The surface the nanobody covers on the target, the mannitol repressor from Gammaproteobacteria, is built mostly from helices. Its middle is greasy, lined with phenylalanine, leucine, tyrosine and methionine side chains. Around that middle lie charged patches: glutamates and an aspartate on one side, and a loop carrying aspartates, an asparagine and a lysine on another. A binder here has to fill the greasy part and answer the charges at its rim.

Nothing here was measured in the laboratory: the structures, the contacts and the binding outcomes are all computational predictions.

Target sequence: MDDSLTKTFKEFMEIILEESDRGSVLVAVSMIEDVLGCLLKARLLPSLDKNDELFDIGYAPFGTFSAKIDLAYRVGCINQHTRQSCHILRKIRNDFAHATNIKGFSHSCTQDRIKDLFSLNKVLVSSYEELLVNNSEKLDNPIESFNDFIDKFGWRFGLELLFAGLAAGMKNDSLCIEPIELADANRPQ
Starting nanobody sequence, the first parent sequence: EVQLVESGGGLVQAGGSLRLSCAASGRIRSILSVGWFRQAPGKERTFVARIYSYTGKIYYADSVKGRFTISRDNAKNTVYLQMNSLKPEDTAIYYCAAEDALRFFGGPIYWGQGTQVTVSS

Backbone model:
Amino acid sequence: MDDSLTKTFKEFMEIILEESDRGSVLVAVSMIEDVLGCLLKARLLPSLDKNDELFDIGYAPFGTFSAKIDLAYRVGCINQHTRQSCHILRKIRNDFAHATNIKGFSHSCTQDRIKDLFSLNKVLVSSYEELLVNNSEKLDNPIESFNDFIDKFGWRFGLELLFAGLAAGMKNDSLCIEPIELADANRPQ
Amino acid sequence: EVQLVESGGGLVQAGGSLRLSCAASGRIRSILSVGWFRQAPGKERTFVARIYSYTGKIYYADSVKGRFTISRDNAKNTVYLQMNSLKPEDTAIYYCAAEDALRFFGGPIYWGQGTQVTVSS
Repeated sequence: MDDSLTKTFKEFMEIILEESDRGSVLVAVSMIEDVLGCLLKARLLPSLDKNDELFDIGYAPFGTFSAKIDLAYRVGCINQHTRQSCHILRKIRNDFAHATNIKGFSHSCTQDRIKDLFSLNKVLVSSYEELLVNNSEKLDNPIESFNDFIDKFGWRFGLELLFAGLAAGMKNDSLCIEPIELADANRPQ
Repeated sequence: EVQLVESGGGLVQAGGSLRLSCAASGRIRSILSVGWFRQAPGKERTFVARIYSYTGKIYYADSVKGRFTISRDNAKNTVYLQMNSLKPEDTAIYYCAAEDALRFFGGPIYWGQGTQVTVSS
């Protein structure tokens, strides 16, 4: 993970670590939505108005998380695994947001969704396993696997690592995204 | 940043008991685990016990299982080490350490100042 990516990752982790279990999920998904907005604005031609009519006004066609996810895929900002991951994150957010049927990190449904996220993001998970081994000092029991990590630190921290990794990657990508080309102004009208 | 302050060390006869405390202050929500370590004179520091903050999972070194109990009071942000059936070989400086969530990315392990435990025969 390069220096810019690592800095962004740490910033996301610091914010979500301060929250309650429910708050951490809601804030983390909101942060991913903001990063998707950054990706899309880096890819698309700039708005002609101060308030972006695609994202920022009432009834904006891409004002929802779900709409941003699908547009980001269709304009080539994220791949299919990232699209699927963001939709699973949306479902987890929705499960935590419902006041009358709140599911927590001990609930098997939530854990199954988190397992699906790990399966979709094997390279990121492998990178975390490598970092755990490389940053182990001999004063701890070494973390032997990602499952061992989850068993010791919990499902919430596992999900937080995934959020921060995805968000940092997407944010870093937004700095390097090639915008779409403006139509040729010299074309006959 | 996190600050850790140990207390409760002292002189005790073999077979006796002591309770060590590790009070944490500062940015404590980022702490993933708190552990106890000890260093006997002329020896390397060794692991004693650990509690993981979120899961509550507890691990002990084989040499202290059944005699030492680690516990946590979340309201006081304090981790305890109850040491029973003390032996002269338990004589050491006892340190608490906190593992920060950012440790995996260059963040520090926070250490307390240490508290002396001396077990006389």

Residues are numbered sequentially along each chain. In the starting model, the nanobody's CDR3 supplies F104, which lies against L132 and F153 of the target, and F105, which sits among F9, Y128, L131 and L161. CDR2 lies over the target's K152 and F153 through Y52 and T55, while its R50 pairs with D140. In CDR1, L32 meets F153 and F157, and R29 hydrogen-bonds to the backbone of E18 and E19. Each candidate below is compared with the parent sequence, which is the best-predicted sequence so far.

What happens when S30, in CDR1, is replaced by arginine, S30->R?

Prediction: predicted affinity increases, and S30->R becomes part of the parent sequence. S30 has no steady contact with the target, whereas R30 forms a salt bridge with the target's E14. The likely reason is charge: a positive side chain now faces an acidic patch. The gain comes even though the nanobody's Y54 lets go of D21 and R156.

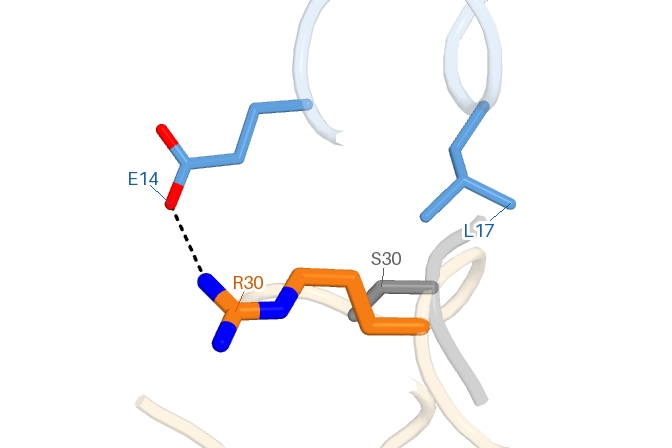
Close-up of S30->R, with the old side chain in gray, the new one in orange and target residues E14 and L17 in blue. Throughout, dashed lines are the polar contacts of just the one model drawn; the discussion ignores those that don't recur across predictions.

A candidate carries two mutations, K57->S in CDR2 and I109->T in CDR3. How does it compare with the parent sequence?

Prediction: the pair is tolerated, with predicted affinity about unchanged, so neither mutation is kept. K57 only grazes the target's D151, while S57 hydrogen-bonds to that residue's backbone. I109 lies against K138 and L139, and T109 loses both. R50 also regains a salt bridge with D140. Gains and losses may offset each other, but the pair cannot show what either mutation does alone.

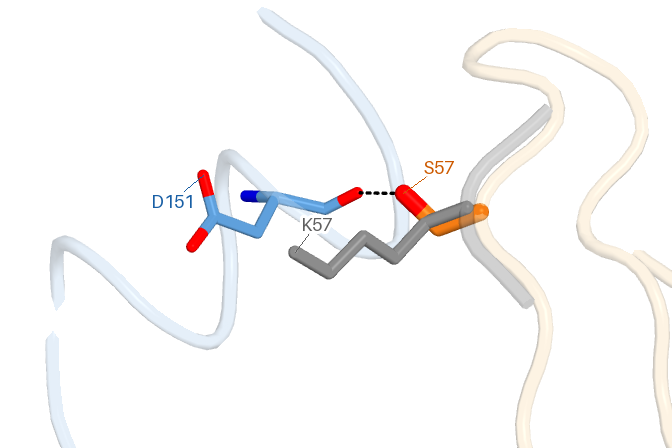
Close-up of K57->S, with target residue D151.

Next come R30->K in CDR1 and Y52->W in CDR2, made together. Is the pair advantageous, tolerated or damaging?

Prediction: it is damaging; predicted affinity decreases and the parent sequence stands. K30 keeps the salt bridge with the target's E14. W52 still lies against K152 and F153, but the hydrogen bond from Y52 to N141 is gone. Losing that polar contact is a plausible cause, since tryptophan has no hydroxyl group, though the two mutations are not separated here.

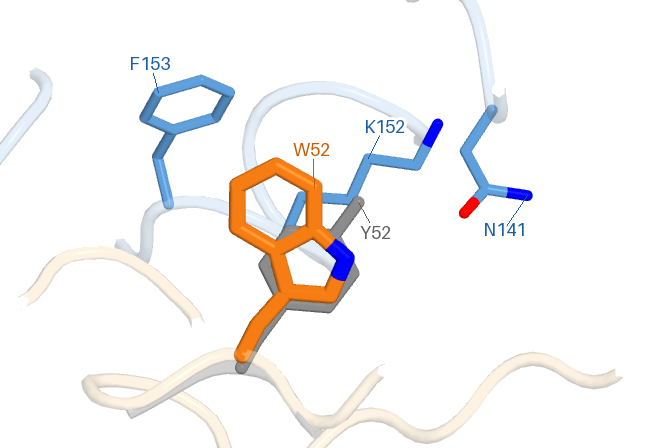
Close-up of Y52->W, with target residues N141, K152 and F153.

Suppose CDR2 changes at two places, R50->L and Y54->F. Which way does the prediction move?

Prediction: hardly at all. The pair is tolerated, and the parent sequence is unchanged. L50 still rests against the target's N141 but gives up the hydrogen bond that R50 makes to the backbone of L139. F54 keeps its contact with F157 and loses the one with F153. Both new side chains stay in partial contact, which may be why the modelled interface absorbs the change.

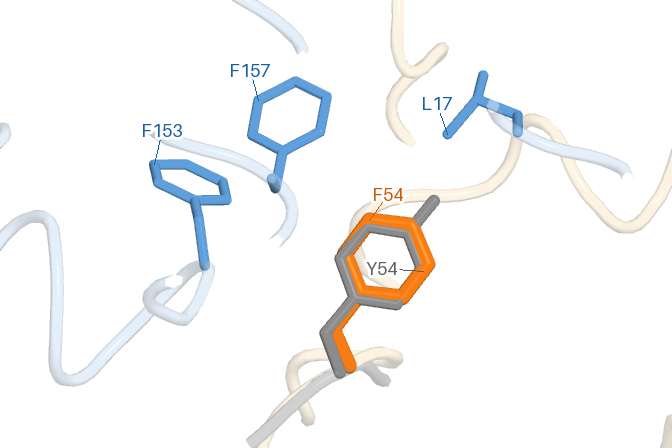
Close-up of Y54->F, with target residues L17, F153 and F157.

S53, also in CDR2, gains a methyl group in S53->T. Does that matter?

Prediction: the mutation is tolerated, with no clear change in predicted affinity, and it is not carried forward. Neither S53 nor T53 has a steady contact with the target, so a small change of side chain has little to act on. The model does lose contacts elsewhere, including the hydrogen bond from R50 to the backbone of L139, without a clear cost.

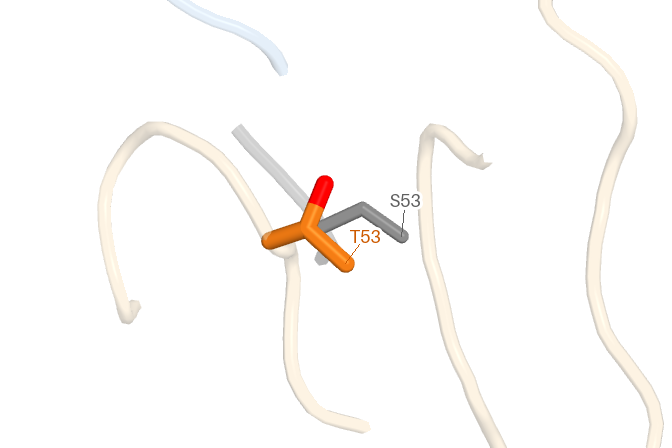
Close-up of S53->T, where no target residue is close enough to be drawn.

How does the parent sequence respond when the aromatic ring of Y59, in CDR2, gives way to an aliphatic side chain, Y59->L?

Prediction: predicted affinity stays about the same, and Y59 remains. Y59 lies against the target's K152; L59 makes only slight contact with N141 and K152. The tie suggests that this contact contributes little. Nearby, Y54 swaps its contact with F153 for a hydrogen bond to D21.

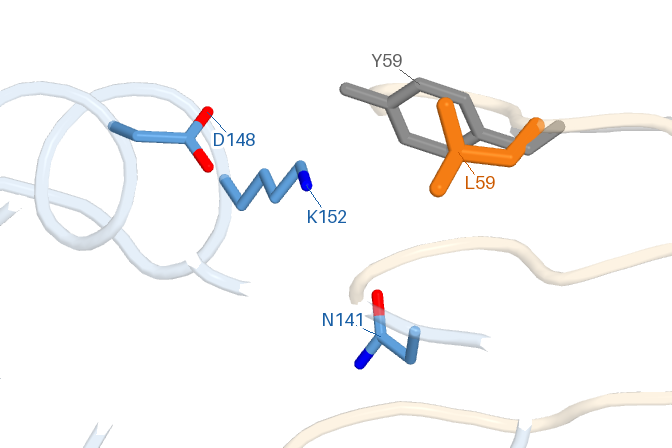
Close-up of Y59->L, with target residues N141, D148 and K152.

One candidate combines R27->H in CDR1 with Y52->D in CDR2. What is its predicted effect?

Prediction: it is severely damaging; predicted affinity falls far below that of the parent sequence, which is retained. H27 sits against the target's E18, which R27 only grazes, so that position loses no contact. D52, by contrast, keeps only marginal contact with N141, K152 and F153, where Y52 has a hydrogen bond and two firm neighbors. Replacing a broad aromatic ring with a small charged group is the likelier cause, but the pair does not prove it.

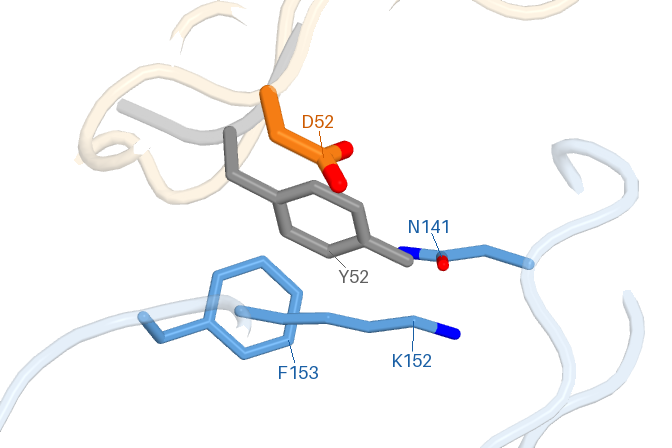
Close-up of Y52->D, with target residues N141, K152 and F153.

Now R27 changes alone, to a large aromatic residue: R27->W. Better, worse or level?

Prediction: level. The mutation is tolerated and R27 stays in the parent sequence. R27 has only a passing contact with the target's E18, and W27 has no steady contact at all. With so little to lose at this position, a neutral result is reasonable.

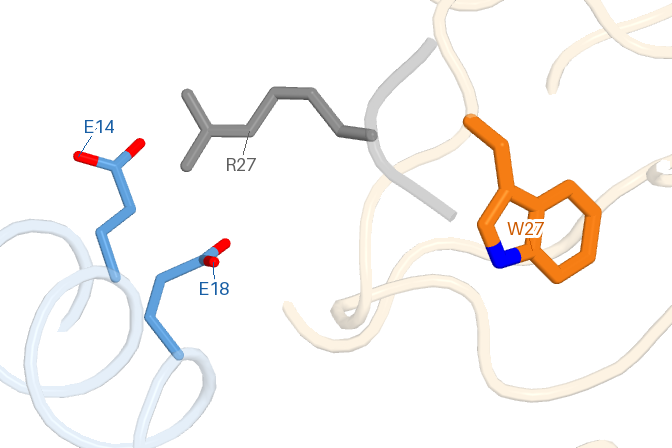
Close-up of R27->W, with target residues E14 and E18.

In CDR3, F104->V trades an aromatic ring for a small branched side chain. What follows?

Prediction: predicted affinity decreases, and the parent sequence keeps F104. That phenylalanine touches L132, F149, F153, F157 and L161 of the target. V104 reaches only L131 and L132, although its own backbone hydrogen-bonds to N135. The probable reason is size: valine is too small to fill the greasy space that phenylalanine occupies.

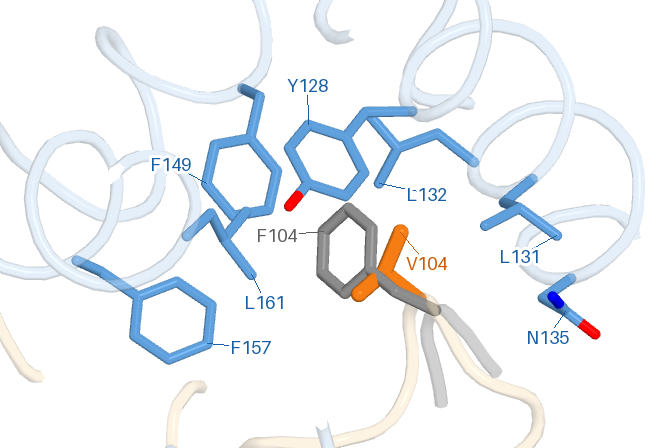
Close-up of F104->V, with target residues Y128, L131, L132, N135, F149, F157 and L161.

What if Y52->K in CDR2 and F105->V in CDR3 are made together?

Prediction: the combination is strongly damaging, with a large drop in predicted affinity; neither mutation is adopted. K52 finds a salt bridge with the target's E137 but sits near K152, which carries the same charge, and the contacts of Y52 with N141 and F153 disappear. V105 keeps F9 and gains T6 and K10, yet loses Y128 and L161. Lost aromatic contact at both positions is a fair inference, but their shares cannot be divided.

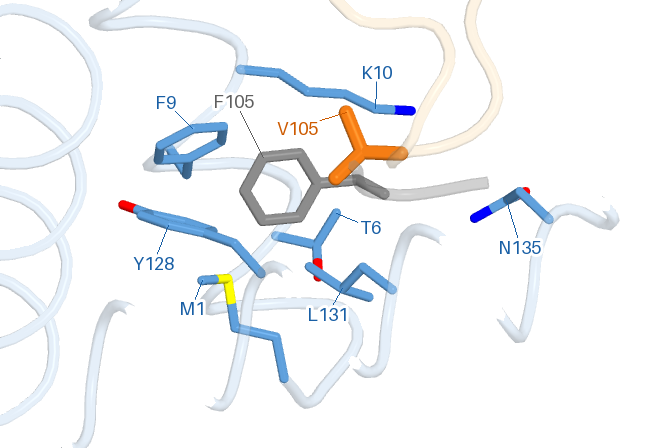
Close-up of F105->V, with target residues M1, T6, F9, K10, Y128, L131 and N135.

Another pair is Y52->F in CDR2 with F104->L in CDR3. Where does it land against the parent sequence?

Prediction: below it. The pair is damaging, and the parent sequence carries on. F52 still lies against the target's K152 and F153 but lacks the hydrogen bond to N141. L104 keeps L132 and F149 while losing F153, F157 and L161. Reduced greasy contact at position 104 may account for the decrease, but this candidate alone cannot separate it from the missing hydroxyl group at position 52.

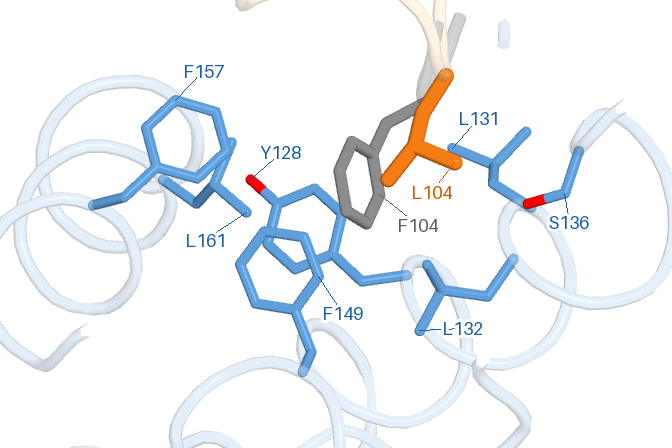
Close-up of F104->L, with target residues Y128, L131, L132, S136, F149, F157 and L161.

R27 in CDR1 can also become a smaller, uncharged polar residue, R27->N. Does the prediction shift?

Prediction: not noticeably; the mutation is tolerated and is not carried forward. The slight contact of R27 with the target's E18 becomes an equally slight one between N27 and E14. As with tryptophan here, the change removes little that the model was using.

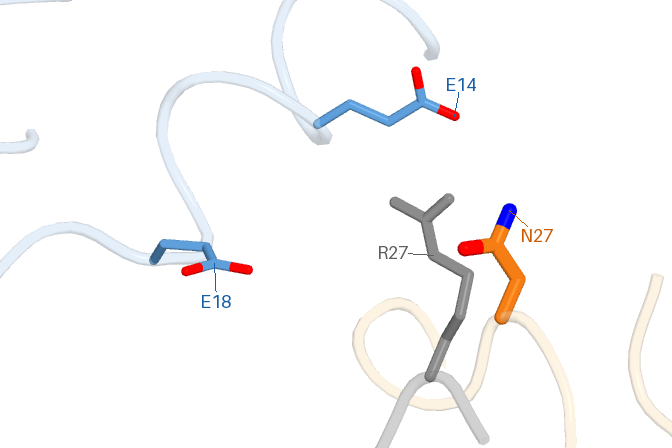
Close-up of R27->N, with target residues E14 and E18.

CDR3 residue R103 sits next to F104. What does R103->Y do?

Prediction: predicted affinity is about the same, so the parent sequence retains R103. The arginine hydrogen-bonds to the backbone of the target's N135 and lies against that residue; Y103 rests on L139 instead. One contact replaces another, which may explain the tie.

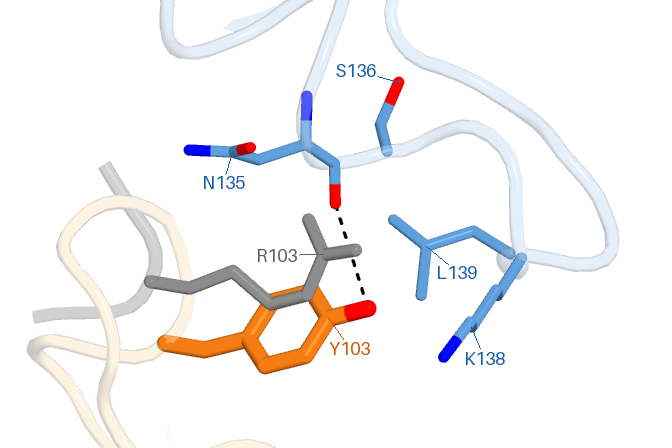
Close-up of R103->Y, with target residues N135, S136, K138 and L139.

Take F104->L by itself, with Y52 left alone. What is predicted?

Prediction: the single mutation is damaging, and F104 is kept. L104 touches only L132 of the target's greasy residues, and its backbone hydrogen-bonds to N135. Leucine is greasy too, so the result suggests that greasiness alone is not enough and that the size of the aromatic ring matters. It also shows that a mutation at position 104 can lower predicted affinity without any change at position 52.

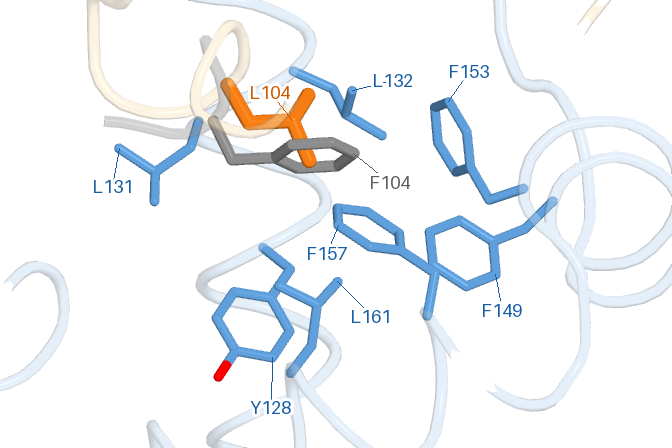
Close-up of F104->L, with target residues Y128, L131, L132, F149, F153, F157 and L161.

T55 lies in the middle of CDR2. How does the longer polar side chain of T55->Q perform?

Prediction: it performs worse; predicted affinity decreases and T55 remains. T55 hydrogen-bonds to the backbone of the target's D151 and K152 and lies against D151, K152 and F153. Q55 holds none of these contacts steadily. Glutamine can also form hydrogen bonds, so polarity alone does not secure this place; its greater length may fit poorly.

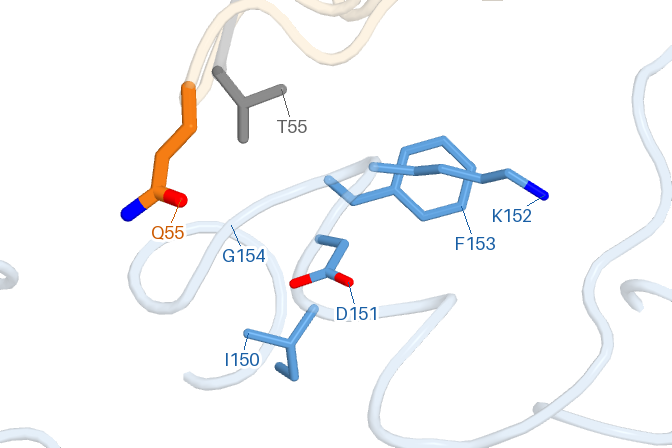
Close-up of T55->Q, with target residues I150, D151, K152, F153 and G154.

In CDR2, Y54->D replaces an aromatic ring with a short acidic side chain. Is that acceptable?

Prediction: yes, it is tolerated, with predicted affinity about level and the parent sequence unchanged. Y54 lies against the target's F153 and F157, while D54 only skims F153, G154 and W155. The contacts lost at this position would suggest a penalty, and the model does not show a clear one. New salt bridges elsewhere, from R30 to E18 and from K57 to D151, may compensate.

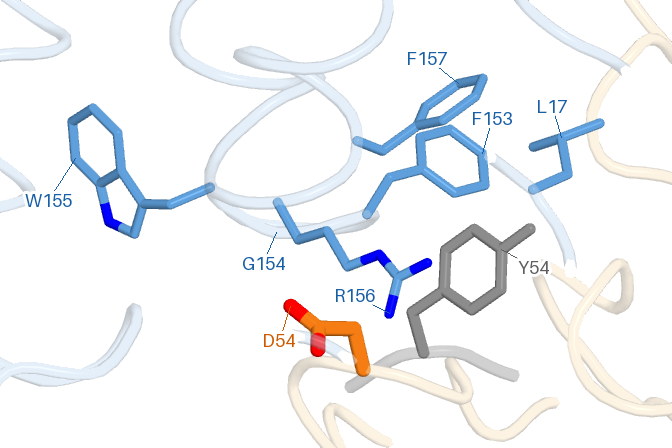
Close-up of Y54->D, with target residues L17, F153, G154, W155, R156 and F157.

Two conservative CDR3 mutations come together: E99->D and I109->L. What is their joint effect?

Prediction: the pair is advantageous. Predicted affinity increases, and both mutations join S30->R in the parent sequence. The direct contacts do not explain it: E99 loses its hydrogen bond to the target's N141 and its contact with L139, I109 loses K138 and L139, and neither new side chain has a steady contact. Salt bridges appear elsewhere, from R27 to E14, R30 to E18 and R50 to D140, but each also appears in candidates that gain nothing. The cause, and the share of each mutation, stays open.

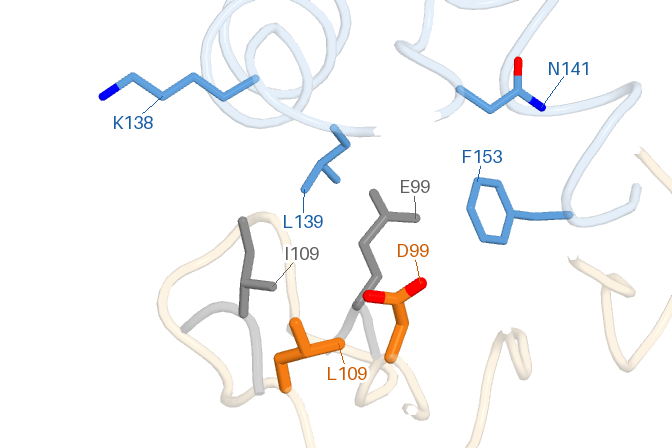
Close-up of E99->D and I109->L, with target residues K138, L139, N141 and F153.

With that parent sequence, R27->M in CDR1 is combined with F104->A in CDR3. What happens now?

Prediction: the pair is severely damaging, with a large fall in predicted affinity, and the parent sequence is kept. M27 still touches the target's E18 but cannot form the salt bridges that R27 now makes with E14 and E18. A104 loses the side-chain contacts with L132, S136, L139, I143 and F153, keeping only its backbone hydrogen bond to N135. The lost ring is a likely major cause, given the earlier results at position 104, but the lost charge may contribute.

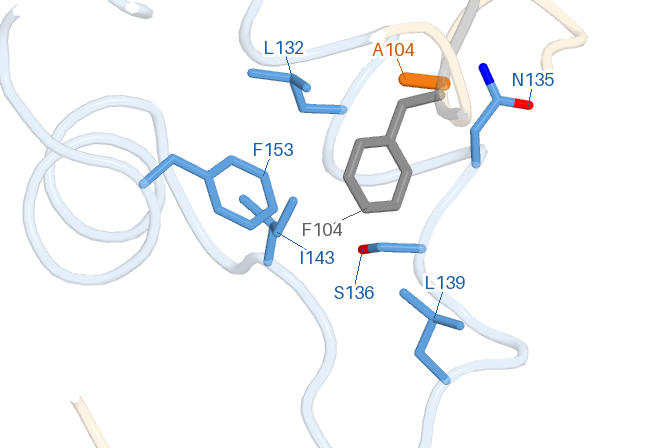
Close-up of F104->A, with target residues L132, N135, S136, L139, I143 and F153.

The best-predicted sequence therefore carries S30->R, E99->D and I109->L, and its predicted affinity is far higher than that of the starting sequence.

Final nanobody sequence: EVQLVESGGGLVQAGGSLRLSCAASGRIRRILSVGWFRQAPGKERTFVARIYSYTGKIYYADSVKGRFTISRDNAKNTVYLQMNSLKPEDTAIYYCAADDALRFFGGPLYWGQGTQVTVSS

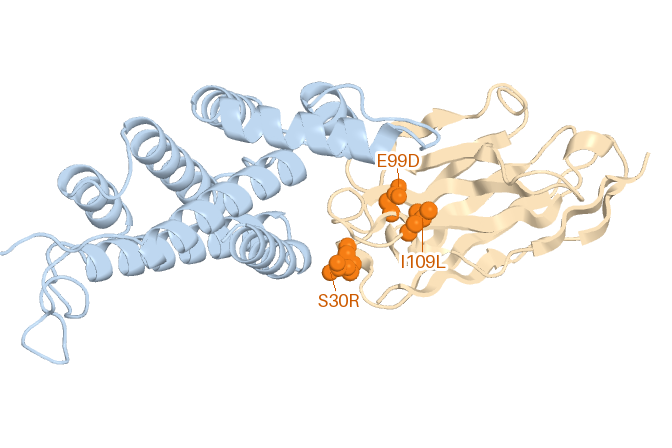
The whole final complex, with the target in pale blue, the binder in pale orange and the side chains that differ from the start as orange spheres.

What does this target want from a binder? The predictions favor a large aromatic side chain at position 104, set into the greasy surface around L132 and F153. Valine and leucine are each damaging there on their own, and alanine appears in a severely damaging pair, even though all three can keep a backbone hydrogen bond to N135. Phenylalanine at 105 looks similarly useful among F9, Y128 and L161, but its only replacement was tested alongside a change at 52.

At position 52, the predictions favor tyrosine, which combines a ring against K152 and F153 with a hydrogen bond to N141. Every candidate that replaces it does worse, most sharply with aspartate or lysine, though always with a second mutation present. At 55, compact threonine suits the backbone of D151 and K152, and longer glutamine is best avoided.

Near E14 and E18, positive charge is favored at position 30. Position 27 tolerates tryptophan and asparagine in the earlier parent sequence; whether its arginine matters more in the final one is unresolved. Positions 53, 54, 59 and 103 accept the single changes tried, so they offer room to vary. Aspartate at 99 and leucine at 109 are favored as a pair, for reasons the contacts do not reveal. The broad guidance is to protect the aromatic core first, then add positive charge facing the acidic rim, and not to count a new salt bridge as a gain in itself.